# Reading a nanobody interface on a plant kinase fragment

The target was a protein from Pentapetalae, a group of flowering plants, annotated as containing a serine-threonine/tyrosine kinase catalytic domain. The sequence used may represent just one domain of it.

Target sequence: MTDVYSYGIVLIETFTKKKPTSDIFDGEFTMRRWVFESFPNTITQIVDIDLVNRVEENVQAKESFFKSIMGLALECTEELPEERPNMKDVLIRLKKIRNEYFKSIS

The site was largely helical, with adjoining loops. It included a nonpolar patch around Phe36, Phe39, Gly71 and Leu74, an acidic stretch of Glu75, Glu78, Glu82 and Glu83, and a polar flank with Lys67, Ser68 and Arg93.

The binder was a nanobody, a single antibody domain with three variable loops, CDR1 to CDR3. Residues are numbered sequentially along each chain, not by an antibody scheme.

Starting nanobody: QVQLVESGGGLVRTGGSLRLSCAASGSSSSYFYTKWYRQAPGLQREWIATITFDGGVTYASSVEGRFTGSRENEETVYLYLNNLEPEDTAVYYCEVLESRTLPRYWGQGTQVTVSS

Modelled complex:
């Protein structure tokens, strides 16, 4: 079972196509810091271009979706473990994010 | 400068309810997190909930099921305290994180007192 922190890193990697081992990250400039500094207004600038461009969908709906996903990833990667959601809560949040997205494009 | 005002505290009996609010104003209203903490006399400040910009809420286990957080808008969040017990007596604070490196902004807190 993947812990919540690792899942948060996977979410970031999935949507940015950058690995935590990427050369742009060092001891002070971490993947989490990179996402946090882009949040919320420039979040689409770090999302992989193929994900941003691949769809006929509403631009606002896509931006809201990416913001919600990255916001959840930032919660999962909180420095203090007790402030992170558990995996049950993460799954509930993902379903809500998915449902809000589909509602906004219908 | 961000200004934080917590309100809604008071004296209630065991089993009672209160609604706390956190209003943030300042140069930026696009905050990622609003977090609720509480501090009882002689104890460390305890994190109790995080409310994200999109209204998602994560709770500490000590309050899950009894407290409910919600976001009204970019500047205002609520914390509903239900089924209060004497051990919930504390000063409740909100914290807003404005940017990555932050200053973290704290209000003066609102006192919640639960009598038996």
């Amino acid at each position: 079972m993947t812990d919540v922190y690792s899942y948060g890193i996977v979410l970031i990697e999935t949507f940015t196509k950058k690995k935590p081992t990427s050369d742009i990250f060092d001891g002070e400039f971490t993947m989490r810091r990179w996402v946090f500094e882009s949040f919320p207004n420039t979040i689409t600038q770090i999302v992989d271009i193929d994900l941003v461009n691949r769809v006929e969908e509403n631009v606002q709906a896509k931006e809201s979706f990416f913001k919600s996903i990255m916001g959840l990833a930032l919660e999962c990667t909180e420095e203090l473990p007790e402030e992170r959601p558990n995996m049950k809560d993460v799954l509930i949040r993902l379903k809500k994010i998915r449902n809000e997205y589909f509602k906004s494009i219908s | 400068q961000v200004q934080l005002v917590e309100s809604g505290g008071g004296l209630v009996r065991t089993g009672g309810s209160l609604r706390l609010s956190c209003a943030a104003s300042g140069s930026s209203s696009s905050y990622f997190y609003t977090k609720w903490y509480r501090q009882a006399p002689g104890l460390q400040r305890e994190w109790i909930a995080t409310i994200t910009f999109d209204g998602g809420v994560t709770y500490a286990s000590s309050v899950e099921g009894r407290f409910t957080g919600s976001r009204e808008n970019e500047e205002t969040v609520y914390l509903y305290l239900n089924n209060l017990e004497p051990e919930d007596t504390a000063v409740y604070y909100c914290e807003v994180l404005e940017s990555r490196t932050l200053p973290r902004y704290w209000g003066q807190g609102t006192q919640v007192t639960v009598s038996s």

All structures and binding effects described here came from computation, and none was measured. A script chose the mutations, and each candidate was built on the running best and compared with it.

## The binder's loops on the helical face

Candidate 1, Arg100→Gly/Leu102→His, was predicted to bind more tightly than the start and became the running best. In the binder's CDR3, Arg100 had only grazed target Phe36 and Glu37, and glycine kept that light touch while also brushing Phe39. His102 lay against target Phe36 as leucine had, and binder Tyr33 lost its hydrogen bond to target Glu78. Shedding a long, flexible side chain that did little may have helped, but the contacts showed no clear gain, and neither mutation could be credited alone.

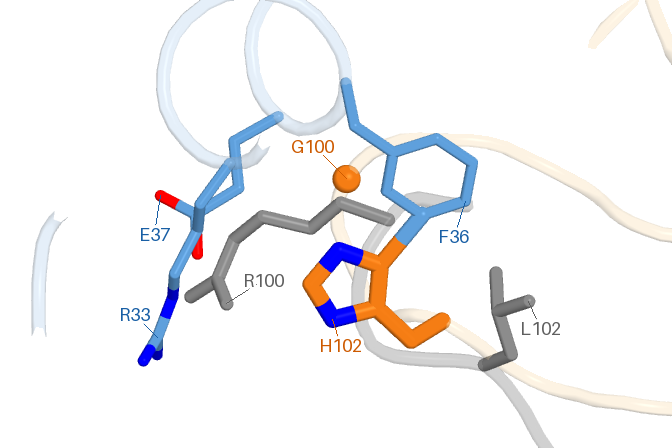
Arg100→Gly/Leu102→His near target Arg33, Phe36 and Glu37, with the old binder laid onto the new pose, old side chains in gray, new ones in orange and target residues in blue. Here and below, any dashes link polar atoms that lie close in one sampled model; the text counts only contacts that most of the models share.

Candidate 2, Tyr33→Phe/Thr58→His, was superior by the score, and both mutations were carried forward. In CDR1, Tyr33 had rested on target Leu74, and phenylalanine, the same ring without a hydroxyl, reached Glu75 as well. In CDR2, Thr58 had hydrogen-bonded to target Glu75 and Arg93 and touched Pro85. Histidine gave up Arg93, kept the other two, pressed against Glu75 and added a hydrogen bond to the backbone of Glu83. Its ring can both pack and donate hydrogen bonds, which plausibly suited this acidic surface, though the two contributions were not separated.

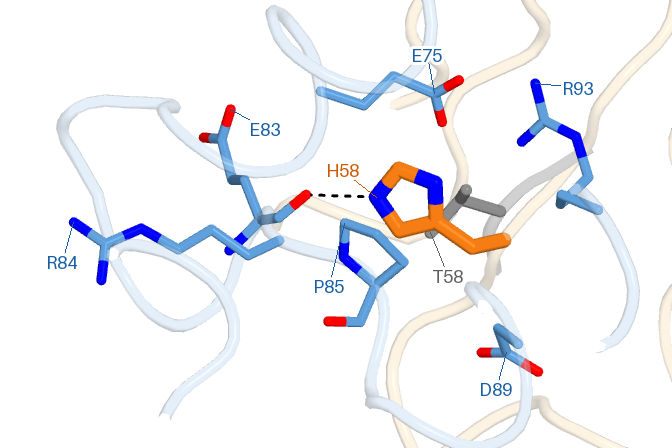
Thr58→His among target Glu75, Glu83, Arg84, Pro85, Asp89 and Arg93.

With Phe32→Gly, candidate 3 was predicted to bind more tightly and took over as the running best. The CDR1 ring had lain against target Phe36 and Phe39, whereas glycine scarcely reached Phe39. Meanwhile, binder Leu97 gained contact with Phe36. Removing the ring may have let neighbouring residues settle onto the patch, a reminder that a side chain can touch the target without being the best use of that space.

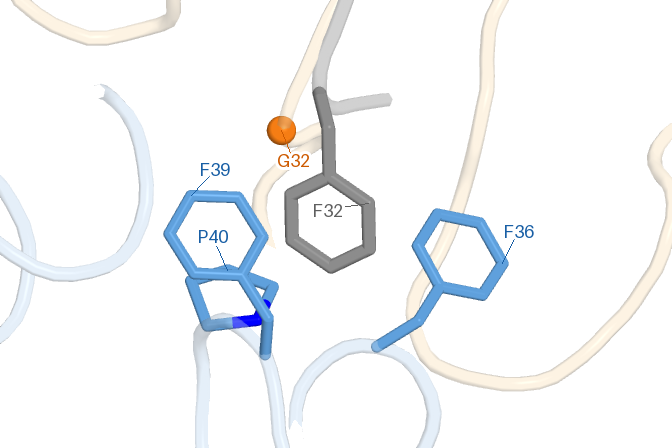
Phe32→Gly beside target Phe36, Phe39 and Pro40.

Candidate 4 carried Glu98→Asp and was far inferior by the score, so it was dropped. Glu98, in CDR3, had made only a glancing contact with target Phe36, and the shorter aspartate made no steady contact at all. So small a change at the interface did not explain so large a loss.

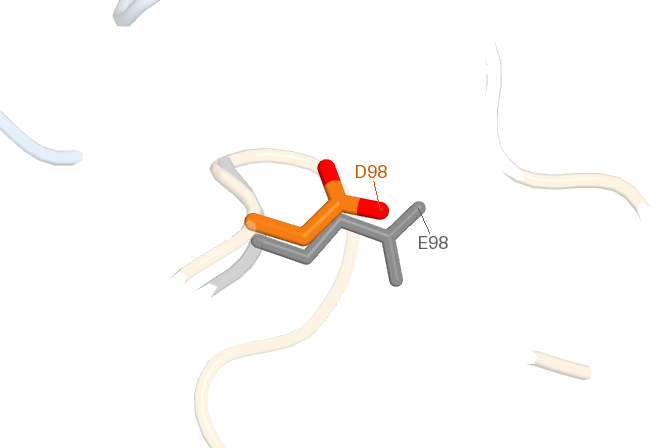
Glu98→Asp, with no target residue close enough to be drawn.

## Around the target's Phe39

Phe53→Asp, in candidate 5, was predicted to bind much more weakly and was set aside. The binder's Phe53, in CDR2, had spanned target Phe39, Lys67 and Ser68. With aspartate, the complex could not be modelled with confidence. A small charged group probably could not replace a broad nonpolar ring, even with a lysine nearby.

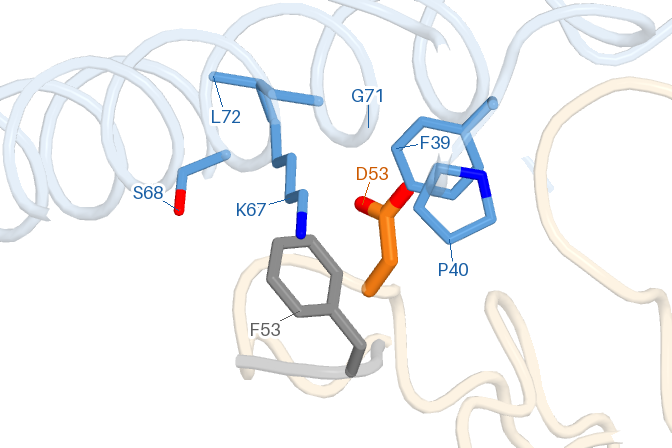
Phe53→Asp laid onto the earlier design's pose, with target Phe39, Pro40, Lys67, Ser68, Gly71 and Leu72.

Candidate 6, Phe53→Asn, also fell far below the running best by the score. Asparagine only skimmed target Phe39 and Pro40 and no longer reached Lys67 or Ser68, while binder His58 gained some packing on target Glu83. Because asparagine is neutral, the loss suggested that the missing ring, and not merely aspartate's charge, was the trouble at this position.

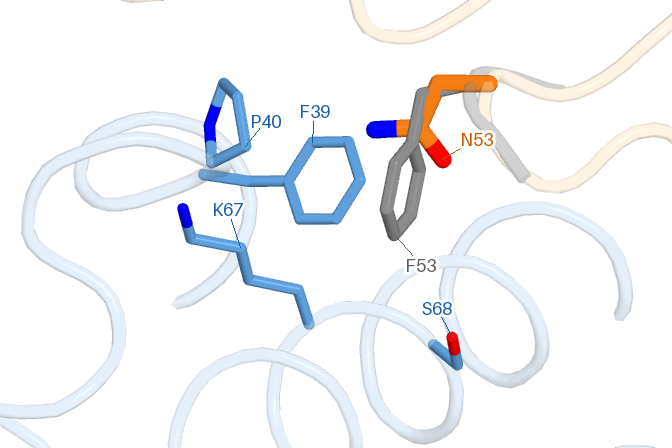
Phe53→Asn near target Phe39, Pro40, Lys67 and Ser68.

For candidate 7, Ser99→Ile/Gly100→Asn, the prediction was much weaker binding, and neither mutation was kept. In the running best, Ser99 hydrogen-bonded to the backbone of target Phe39, and the backbone of Gly100 bonded to that of target Phe36. The variant had no reliable placement on the target. Isoleucine lacks serine's hydroxyl and is bulkier, a possible cause, but the paired change left the blame uncertain.

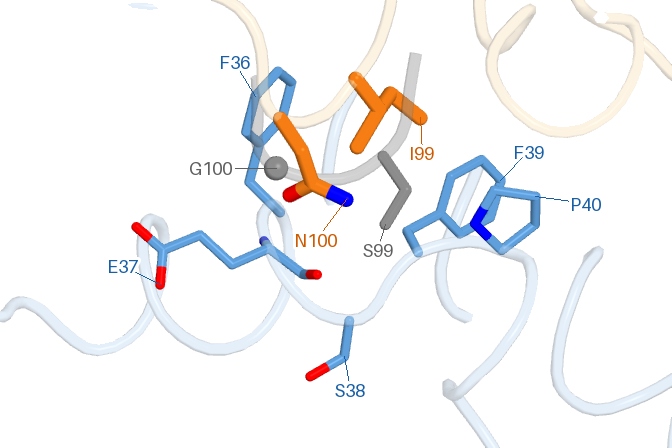
Ser99→Ile/Gly100→Asn alongside target Phe36, Glu37, Ser38, Phe39 and Pro40.

Candidate 8, Gly32→Leu/Phe53→Val, was markedly inferior by the score and was discarded. Leu32 packed against target Phe36, Phe39 and Leu74, much more than glycine had touched, and binder Ser30 gained target Pro40. However, Val53 retained only Phe39 of the ring's partners, and binder Phe33 lost target Phe39 and Gly71. Leucine may have crowded Phe33 off the patch, valine may have been too small, or both.

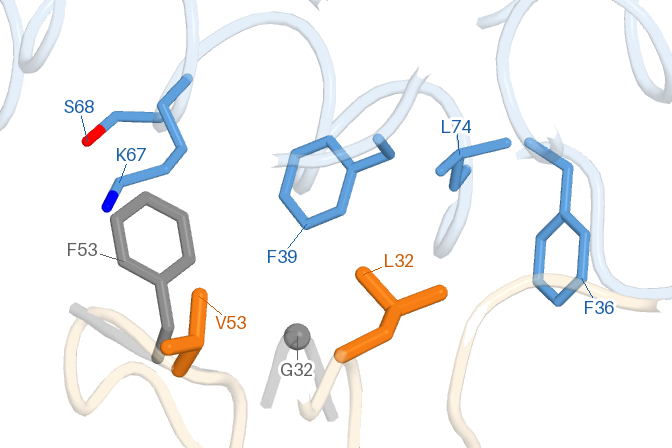
Gly32→Leu/Phe53→Val with target Phe36, Phe39, Lys67, Ser68 and Leu74.

Phe33→His left candidate 9 predicted to bind far more weakly, and the running best stood. By this stage the binder's Phe33 covered target Phe39, Gly71, Leu74 and Glu75, while the histidine variant yielded no trustworthy complex. A glycine in a helix leaves a shallow hollow where a flat ring can lie. Histidine is flat too, but it was probably too small and polar for this one.

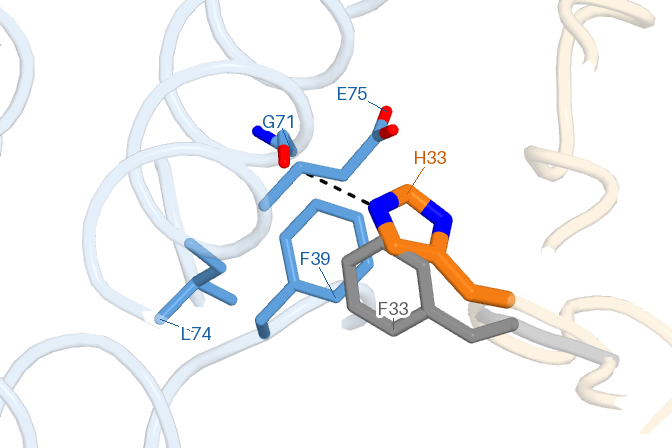
Phe33→His facing target Phe39, Gly71, Leu74 and Glu75.

Candidate 10 combined Phe33→Gly/Phe53→Leu, proved far inferior by the score and went no further. Both original rings had touched target Phe39, with Phe33 extending to Leu74 and Phe53 to Lys67. Without them, no dependable binding arrangement emerged. Lost nonpolar coverage was a likely cause, although this candidate could not apportion it.

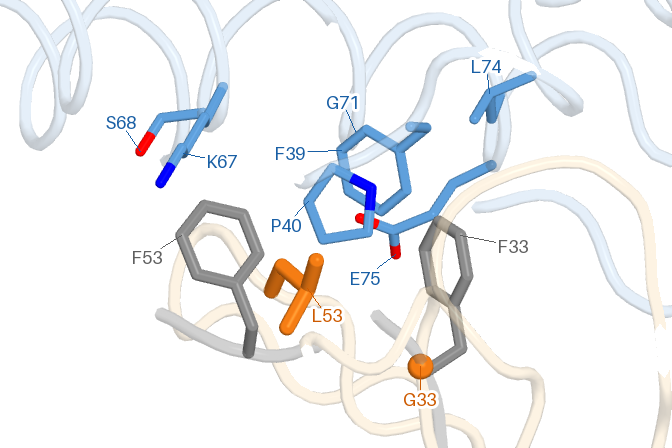
Phe33→Gly/Phe53→Leu laid onto the earlier design's pose, with target Phe39, Pro40, Lys67, Ser68, Gly71, Leu74 and Glu75.

Candidate 11, Phe53→Leu alone, was predicted to bind much more weakly and was not retained. Leucine rested on target Pro40 instead of Phe39, Lys67 and Ser68. Being hydrophobic was evidently not enough. Taken with the other replacements here, the result pointed to a need for the reach and flat face of an aromatic ring.

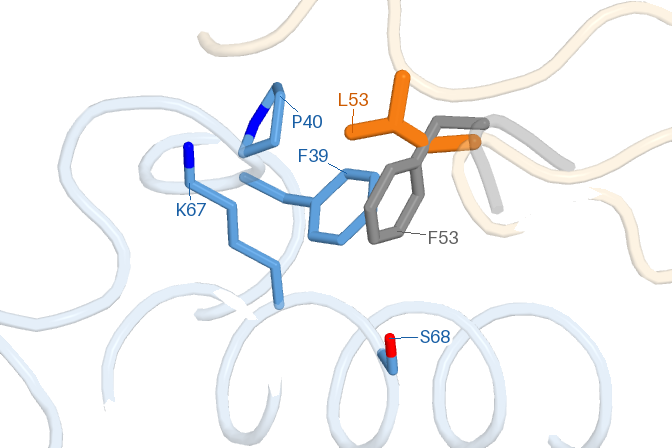
Phe53→Leu near target Phe39, Pro40, Lys67 and Ser68.

## The target's polar margins and nonpolar centre

Gly100→Tyr made candidate 12 about level with the running best by the score, so glycine stayed. The backbone hydrogen bond to target Phe36 gave way to tyrosine packing against target Arg33 and Phe36, and binder His58 lost its contact with target Arg84. The gains and losses may have cancelled. Position 100 could therefore accommodate at least one large side chain.

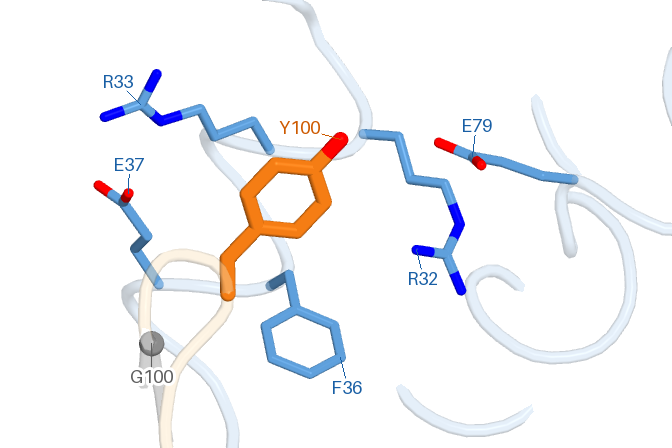
Gly100→Tyr, with the old binder laid onto the new pose, near target Arg32, Arg33, Phe36, Glu37 and Glu79.

Candidate 13, Asp54→Phe, was predicted to bind far more weakly and was rejected. In the binder's CDR2, Asp54 had hydrogen-bonded to target Ser68 and formed a salt bridge, a pairing of opposite charges, with target Arg93. Phenylalanine can do neither, and the variant's position on the target was uncertain. This flank appeared to call for a small acid.

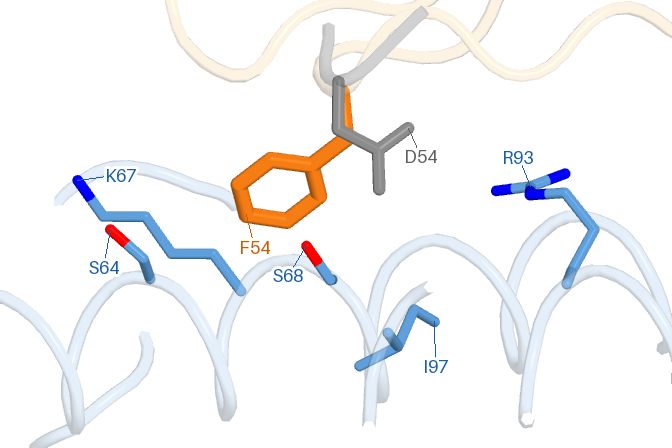
Asp54→Phe laid onto the earlier design's pose, with target Ser64, Lys67, Ser68, Arg93 and Ile97.

Ser29→Asn/Asp54→His put candidate 14 far behind by the score, and both mutations were abandoned. Ser29, in CDR1, had hydrogen-bonded to target Asn41, while Asp54 held Ser68 and Arg93. No convincing complex was obtained. Histidine can form hydrogen bonds but offers arginine no negative charge, which fitted the previous result, though the change at position 29 may also have contributed.

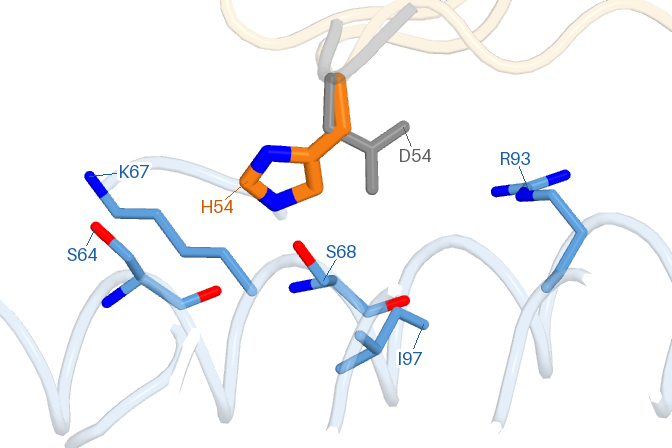
Asp54→His laid onto the earlier design's pose, with target Ser64, Lys67, Ser68, Arg93 and Ile97.

Candidate 15, Lys35→Asn/Gly100→Ile, had much weaker predicted binding and was not carried forward. The binder's Lys35 had formed salt bridges with target Glu78 and Glu83, and Gly100 had made its backbone bond to target Phe36. The variant could not be placed confidently. Short, neutral asparagine cannot replace those charge pairs, but isoleucine's branching might also have strained CDR3, and neither was tested alone.

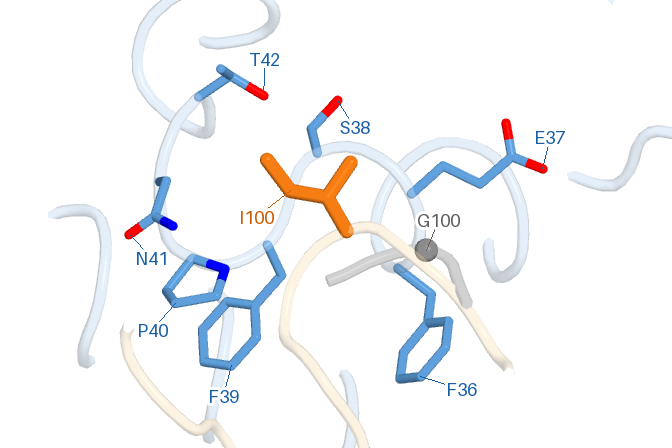
Gly100→Ile laid onto the earlier design's pose, with target Phe36, Glu37, Ser38, Phe39, Pro40, Asn41 and Thr42.

By the score, candidate 16, Phe33→Leu, was greatly inferior, and phenylalanine remained. Leucine merely brushed target Glu78, leaving the ring's contacts with Phe39, Gly71, Leu74 and Glu75 unmade. Binder His58 lost target Arg84, and the easing of a like-charge approach between binder Glu64 and target Asp89 did not compensate. As at position 53, a branched aliphatic side chain seemed unable to stand in for a ring.

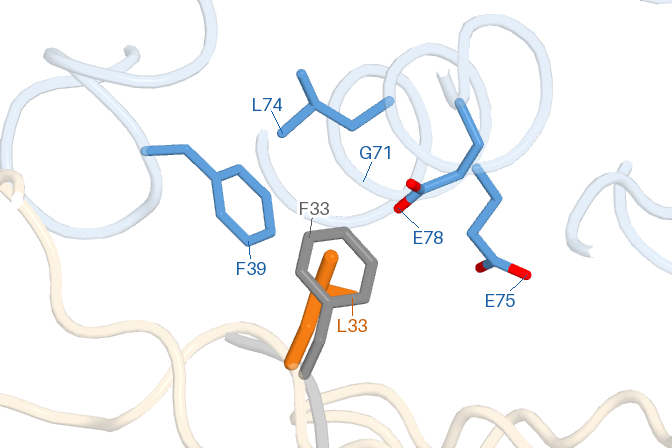
Phe33→Leu near target Phe39, Gly71, Leu74, Glu75 and Glu78.

Candidate 17, Ser99→Arg, was predicted to bind much more weakly, leaving the running best unchanged. Serine had hydrogen-bonded to the backbone of target Phe39, and with arginine the binder found no well-defined placement. Together with the earlier isoleucine variant, this suggested that position 99 had room for a small polar group and little more.

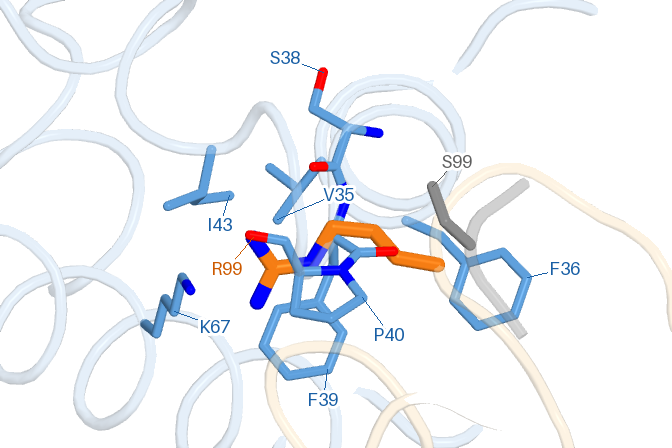
Ser99→Arg laid onto the earlier design's pose, with target Val35, Phe36, Ser38, Phe39, Pro40, Ile43 and Lys67.

## Around the target's Glu75

Candidate 18, Phe33→Tyr/His58→Thr, was inferior by the score and was not adopted. These mutations restored two starting residues. Tyr33 kept target Phe39 and hydrogen-bonded to Glu78, but lost Gly71, Leu74 and Glu75. Thr58 kept the Glu75 bond and Pro85 contact and regained Arg93, but gave up packing on Glu75 and Arg84 and the bond to Glu83's backbone. The recovered hydrogen bonds apparently did not repay these losses, in agreement with candidate 2.

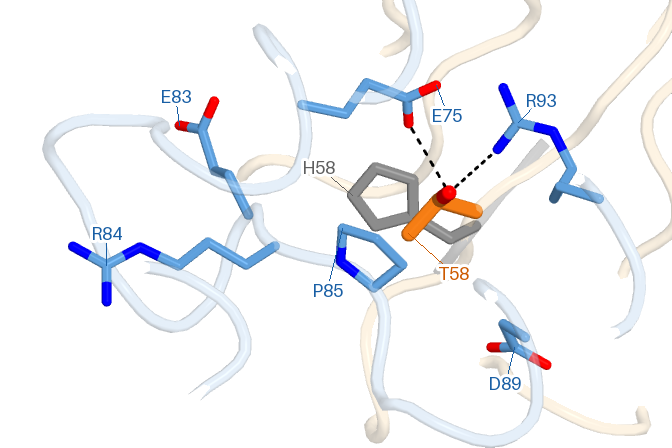
His58→Thr among target Glu75, Glu83, Arg84, Pro85, Asp89 and Arg93.

With Thr52→Asn, candidate 19 was predicted to bind more tightly and became the running best. In CDR2, threonine had simply rested against target Glu75, whereas asparagine formed a hydrogen bond with it. The amide reaches a little farther than threonine's hydroxyl, and it probably helped by giving the carboxylate another donor alongside binder His58.

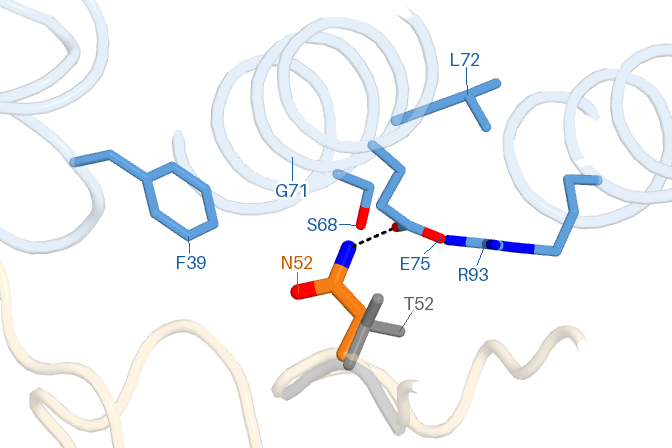
Thr52→Asn with target Phe39, Ser68, Gly71, Leu72, Glu75 and Arg93.

## The whole interface

Candidate 19 was the overall best, far superior to the start by the score and with a confidently predicted interface. It carried Phe32→Gly/Tyr33→Phe/Thr52→Asn/Thr58→His/Arg100→Gly/Leu102→His.

Final nanobody: QVQLVESGGGLVRTGGSLRLSCAASGSSSSYGFTKWYRQAPGLQREWIATINFDGGVHYASSVEGRFTGSRENEETVYLYLNNLEPEDTAVYYCEVLESGTHPRYWGQGTQVTVSS

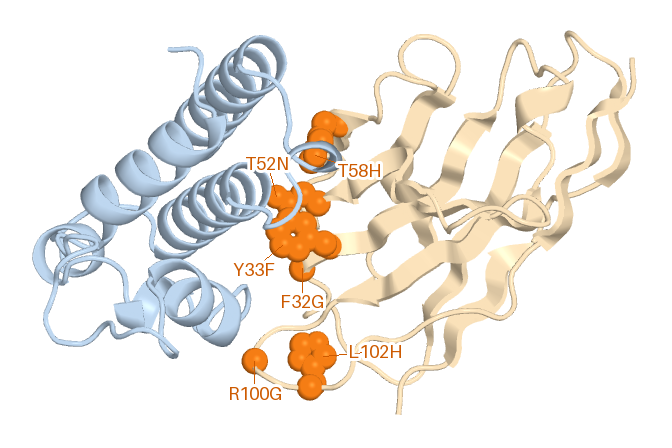
The whole final complex, with the target in pale blue, the binder in pale orange and side chains that differ from the start as orange spheres.

The predictions favored two phenylalanines sharing the target's Phe39. Binder Phe33 also covered target Phe36, Gly71, Leu74 and Glu75, while binder Phe53 extended to Lys67 and Ser68. Beside them, glycine was preferred to phenylalanine at binder position 32, Leu97 met target Phe36, and the small Ser99 bonded to the backbone of target Phe39.

Around that centre, the predictions favored matched polar groups: an acid at binder position 54 for target Ser68 and Arg93, and hydrogen-bond donors, Asn52 and His58, for target Glu75. Binder Lys35 paired with target Glu78 and Glu83, and framework Trp47 lay against target Glu82 and Glu83, although neither was varied alone. Binder Glu64 remained near the like-charged target Asp89, with its cost untested.

The changes to avoid, on these predictions, were smaller or more polar replacements for the binder's rings at 33 and 53, loss of the acid at 54, bulk at 99 and, for unclear reasons, shortening Glu98 to aspartate. Position 100 accepted either glycine or tyrosine.